The target is the PTS Man IIA protein of Lactobacillus: MQIILASHSQMANGVKKTVELIMGQQPNLHAIAAYDDEQESLEKLVTTHIEKNPHDKFLFLTDIIGGSVNTTIAQIIDDKKNMFLITGMNLPLVLTILTTKMDNYSSEQIASKLEDFFKEARKELKVVHVAAQEAEDF

The starting design is a 78-residue minibinder: SSSARKEELIAEARRLGQEMLDNGFDPDKFEELLEVLRELKEEDPEVQTLFLEYAAAVFRQQGEEEALEEIERKLASN

The site combines nonpolar target residues (L21, I22, M23, L91 and L95) with threonines (T18, T96, T99 and T100) and charged residues (K101, E120, K123 and E124). The starting binder meets it with helices 1 and 3. All structures and binding effects described here are inferred by computation, not observed. Each variant is made from, and compared with, the best design so far, called the baseline.

## Variant 1: R14S, E53Y, V58N

Together, R14S, E53Y and V58N leave predicted binding about the same and are not kept. In helix 1, serine hydrogen-bonds to the backbone of target I22, whereas arginine bonds to that of target L21. In helix 3, Y53 replaces a like-charge pairing with target E124 by a hydrogen bond, but N58 largely loses valine's contact with target T99. Gains and losses may cancel.

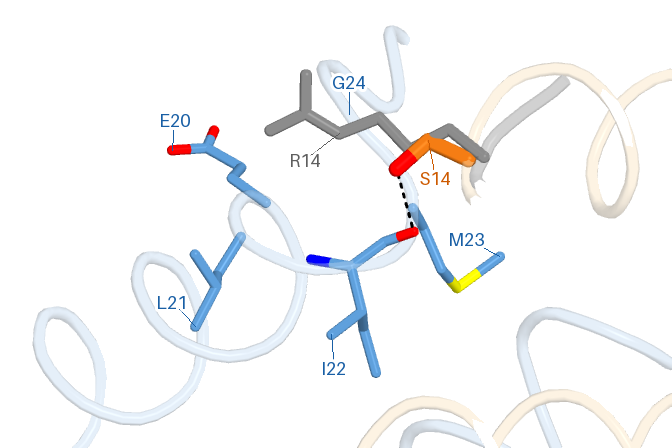
R14S beside target E20 to G24, with the old side chain gray, the new one orange and target residues blue. Throughout, dashed lines are the polar contacts of just the one model drawn; the text counts only contacts that most of the models share.

## Variant 2: R14K, Q18I, L21I

The helix 1 swaps R14K, Q18I and L21I are predicted to diminish binding greatly. In the baseline, binder R14 and L21 hydrogen-bond to target L21 and K101 respectively, while Q18 grazes target M23. The variant cannot be placed reliably on the target, so the loss cannot be traced to one swap.

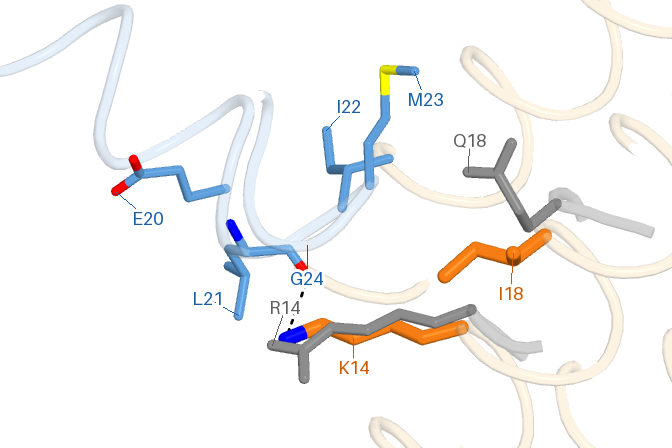
R14K and Q18I with target residues E20 to G24.

## Variant 3: L21N, E53L

With L21N and E53L, the modelled interaction gets stronger, and this design becomes the baseline. Binder N21 keeps the backbone hydrogen bond to target K101. L53 only brushes target L91, L95 and E124, but it removes a negative charge beside that glutamate. Relief of repulsion is a plausible cause, although the two swaps are not separated.

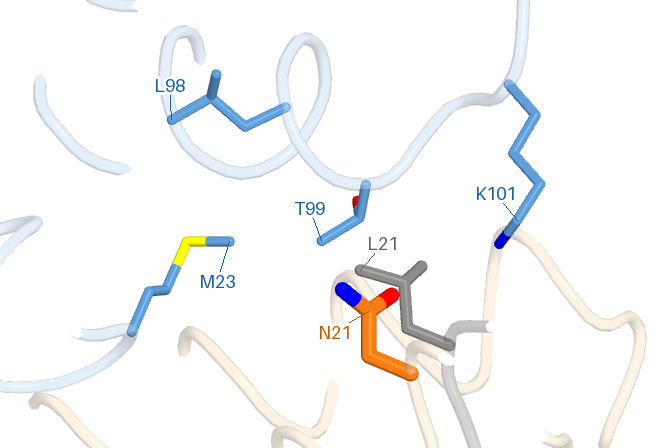
L21N with target M23, L98, T99 and K101.

## Variant 4: L53P, A76E, S77A

L53P, A76E and S77A bring a large predicted loss. No dependable model of the complex emerges. Binder positions 76 and 77, in helix 4, have little target contact to lose, whereas position 53 faces the site from helix 3. Proline lacks the backbone hydrogen a helix needs and may distort this one.

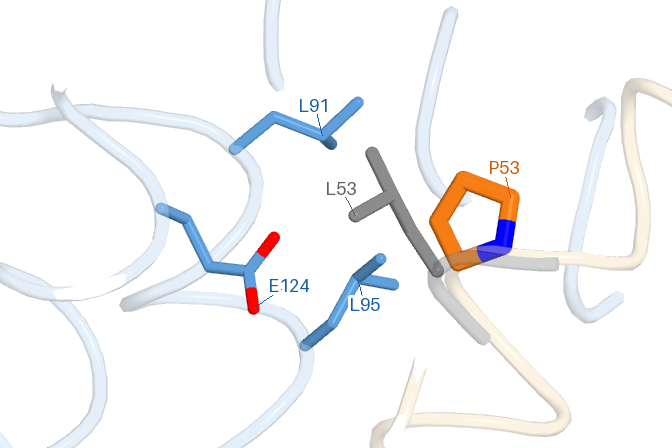
L53P with target L91, L95 and E124.

## Variant 5: F51L, Y54L, R73V

The variant carrying F51L, Y54L and R73V is inferior by the score. Both new leucines in helix 3 still rest against target I22, but position 54 trades target T99 for L95, and binder Q61 also loses its packing against T99. Position 73 has no lasting contact either way. The larger aromatic rings may fill this surface better than leucines do.

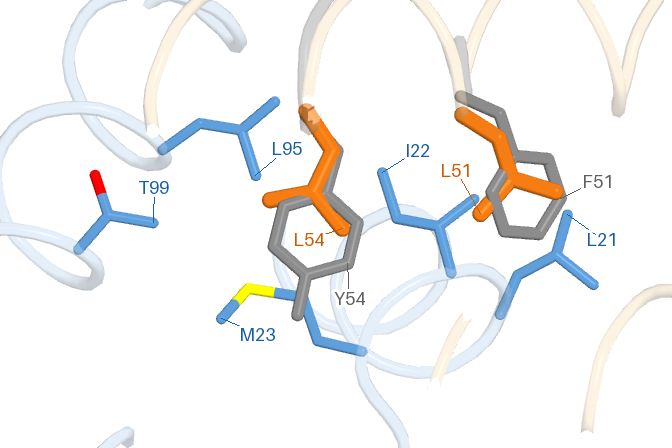
Y54L and F51L with target L21, I22, M23, L95 and T99.

## Variant 6: D22N, A57T, L75R

D22N, A57T and L75R are predicted to boost binding, and all are carried forward. Binder N22 makes a backbone hydrogen bond to target K101, and T57 covers target L95 and T99 as alanine does. In helix 4, R75 forms a salt bridge with target E124, where leucine has no steady contact. Binder L53 also settles against target L91 and L95. Both charge pairing and closer packing may contribute.

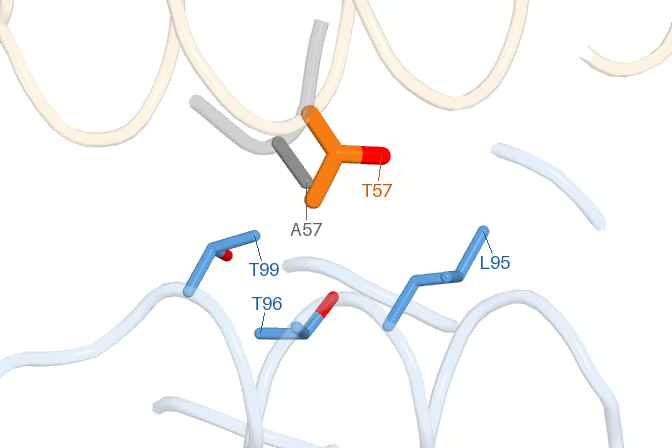
A57T with target L95, T96 and T99.

## Variant 7: S3A, T49A, I71V

S3A, T49A and I71V yield a predicted gain and join the baseline. These positions, in helices 1, 3 and 4, make no persistent contact with the target before or after, so the contacts do not explain the result.

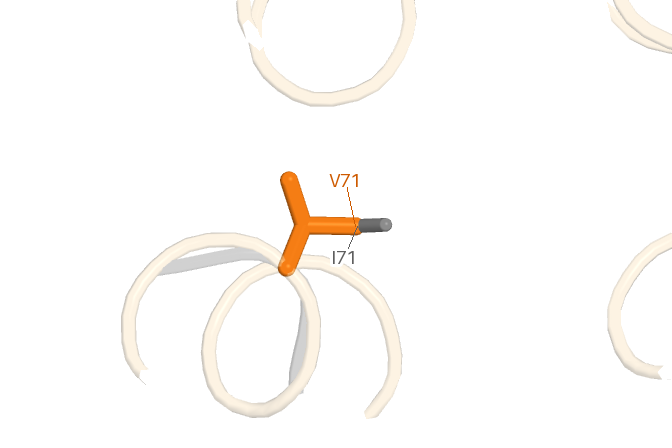
I71V, with no target residue near enough to draw.

## Variant 8: R14G, R60S, Q61I

After R14G, R60S and Q61I, the modelled interaction gets much weaker. In the baseline, R14 bonds to the backbone of target L21, R60 forms salt bridges with target E120 and E124, and Q61 bonds to target T96 and T100. The replacements remove the groups responsible, which may be why the variant has no well-defined placement.

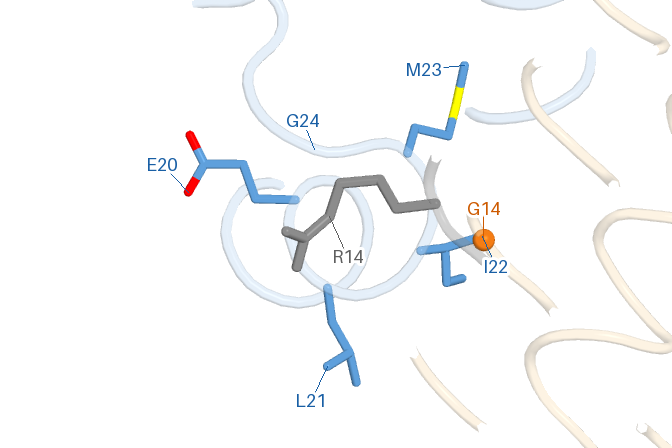
R14G with target residues E20 to G24.

## Variant 9: N21L, L53I, K74R

The combination of N21L, L53I and K74R is predicted to be harmful. Binder position 21 keeps its contacts with target T99 and K101, and position 74 stays out of the interface. I53, however, only skims target L95, where leucine lies against target L91, L95 and E124. Isoleucine branches nearer the backbone and may fit this patch less well.

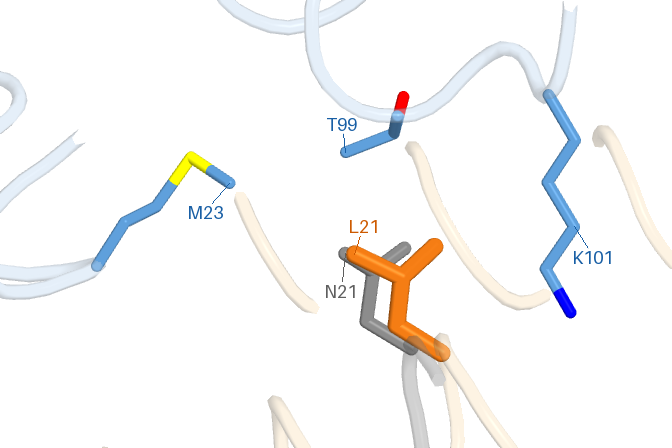
N21L with target M23, T99 and K101.

## Variant 10: L53I, Q62N, K74R

With L53I, Q62N and K74R, the design is far inferior by the score. I53 again gives up most of leucine's packing, and binder positions 62 and 74 have no stable target contact. The repetition points to L53I, although K74R accompanies it both times. The contacts do not show why this loss is larger.

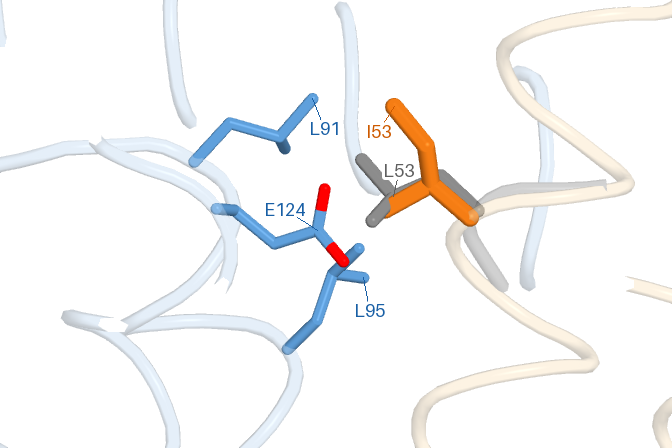
L53I with target L91, L95 and E124.

## Variant 11: I10E, R14K, E32R

I10E, R14K and E32R are predicted to diminish binding. In helix 1, charged E10 nearly loses the nonpolar contact that isoleucine makes with target L21. K14 still lies along target M23 and G24 but lacks arginine's hydrogen bond to the target L21 backbone. Either change could matter, while position 32, in helix 2, remains off the interface.

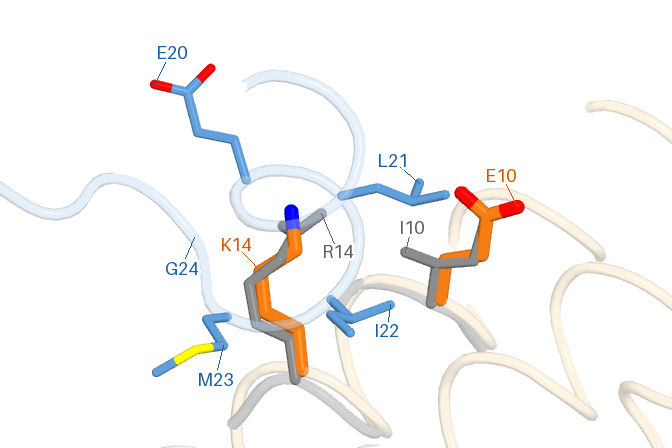
R14K and I10E with target residues E20 to G24.

## Variant 12: N21L, N22D

N21L and N22D, which restore starting residues, are predicted to be harmless but offer no gain, so the baseline stands. Binder L21 meets target T99 and K101 much as asparagine does, and D22 makes a backbone hydrogen bond to K101. Backbone bonding may explain the tolerance. The result also suggests that the gains in variants 3 and 6 owe more to their other swaps.

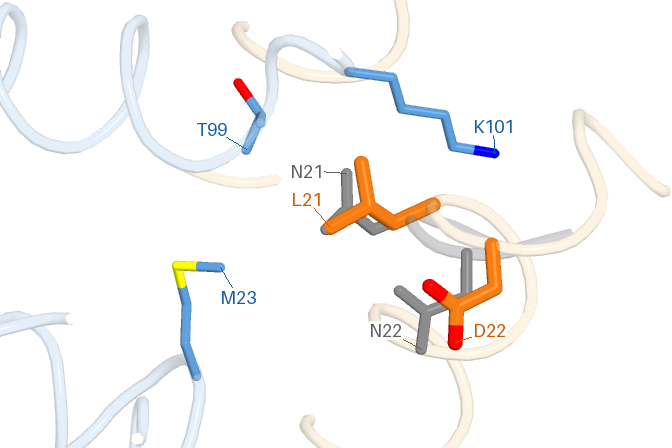
N21L and N22D with target M23, T99 and K101.

## Variant 13: Q18G, M20L, Q61R

Q18G, M20L and Q61R leave the design about level by the score and are not adopted. G18 loses glutamine's contacts with target M23, and binder position 20 has none to lose. R61 gives up the bond to the target T96 backbone and comes near the like charge of target K113. It still bonds to target T100 and adds packing against T99, which may compensate.

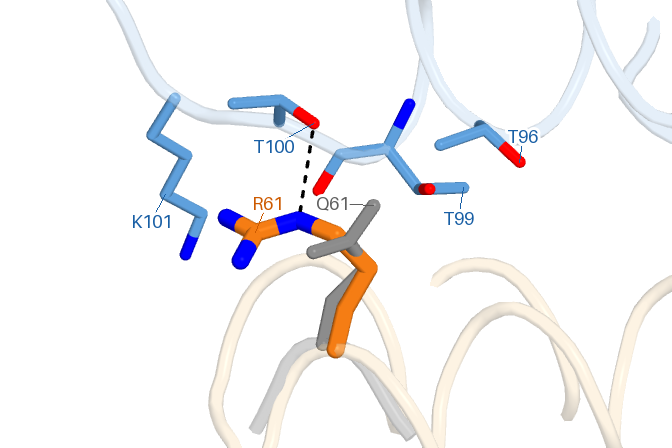
Q61R with target T96, T99, T100 and K101.

## Variant 14: Y54M, T57R

Y54M and T57R produce a predicted loss. M54 retains target I22 and M23 but not T99. R57 leaves target L95, bonds to T99 and T100, and pairs with E120. Meanwhile, binder Q61 loses its hydrogen bonds and R60 its salt bridge to target E124. The long arginine may gain its contacts at its neighbors' expense.

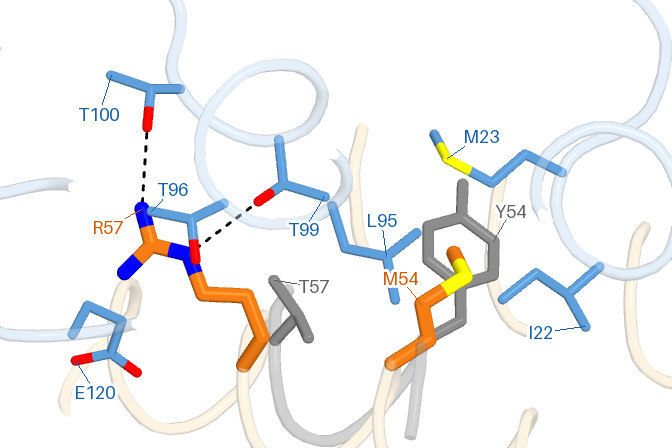
T57R and Y54M with target I22, M23, L95, T96, T99, T100 and E120.

## Variant 15: R14S, F51M, R60K

R14S, F51M and R60K are predicted to be very harmful. S14 bonds to the target I22 backbone but lacks arginine's packing against target M23 and G24. M51 still touches target I22, and K60 pairs with target E120 but not E124. Since R14S also appears in the neutral variant 1, the lost ring at 51 or the reduced charge pairing at 60 may matter here.

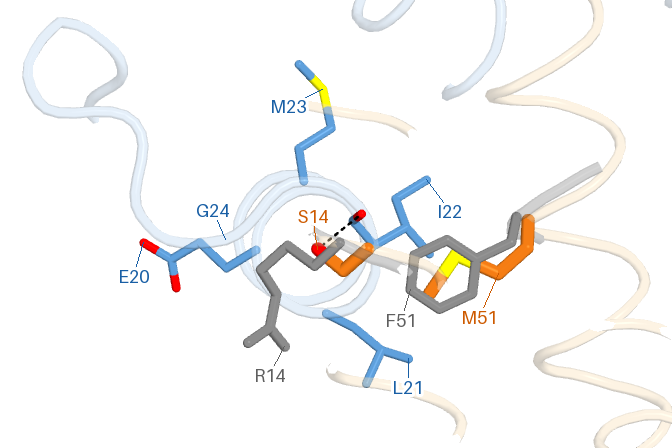
R14S and F51M with target residues E20 to G24.

## Variant 16: L50K, T57H, E72R

With L50K, T57H and E72R, the modelled interaction weakens. Charged K50 keeps target T18 but loses nonpolar I22. H57 adds a hydrogen bond to target T96, while binder L53, R60 and Q61 each give up some contact, again suggesting crowding at position 57. E72R removes a negative charge near target E124, but any benefit is outweighed.

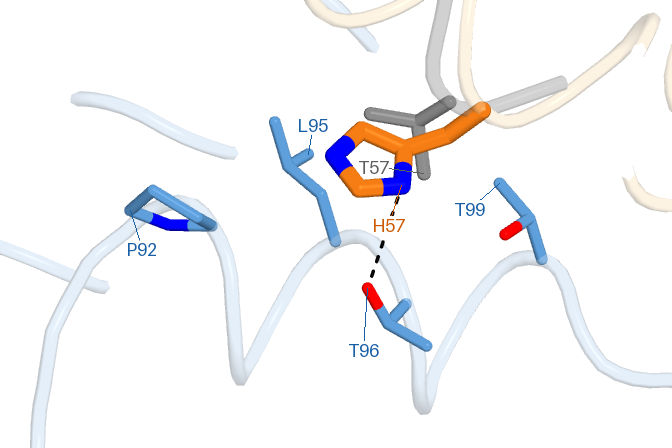
T57H with target P92, L95, T96 and T99.

## Variant 17: R14H, L53K, Q61F

R14H, L53K and Q61F lead to a large predicted loss. The binder's position is too uncertain for new contacts to be read. Histidine is shorter than arginine, lysine would bring charge toward target L91 and L95, and phenylalanine cannot make glutamine's hydrogen bonds to target T96 and T100. Any of these could contribute.

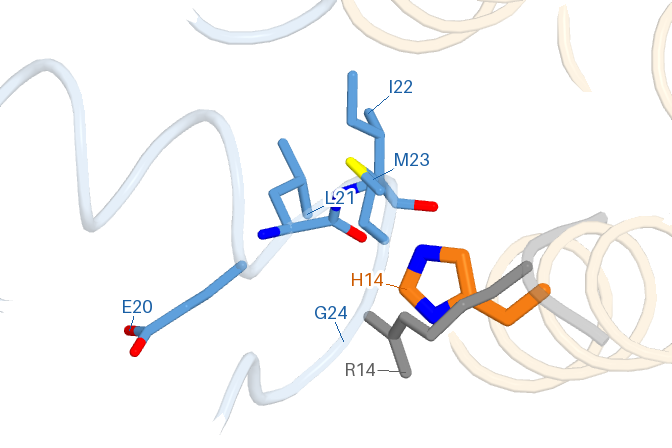
R14H with target residues E20 to G24, the variant overlaid on the earlier design's pose.

## The final design

Variant 7 is the best overall and is far superior to the start by the score: SSAARKEELIAEARRLGQEMNNNGFDPDKFEELLEVLRELKEEDPEVQALFLLYAATVFRQQGEEEALEEVERKRASN

It carries S3A, L21N, D22N, T49A, E53L, A57T, I71V and L75R, and its interface is predicted with confidence.

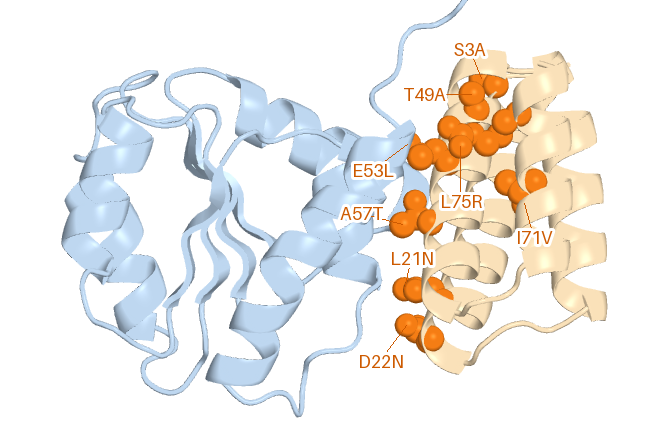
The final complex, with the target pale blue, the binder pale orange and side chains that differ from the start as orange spheres.

## What this target wants

The predictions favor nonpolar cover for target L21, I22 and M23, supplied by binder I10, V47, L50 and the aromatic F51 and Y54. They favor leucine at position 53, against target L91 and L95, and a small residue such as threonine at 57, against target L95 and T99.

Around this core, the favored design uses R14 to hydrogen-bond to the target backbone, a hydrogen-bonding side chain at 61 to reach target T100, and R60 and R75 to pair with the acidic patch of target E120 and E124. Binder positions 18, 21 and 22 appear more tolerant.

Because the swaps come in groups, individual preferences remain inferences. With that caution, the predictions argue against proline, isoleucine or charge at binder position 53, charge at 10 or 50, bulk at 57, and removing the rings at 51 and 54. They also discourage replacing R60 or, less consistently, R14.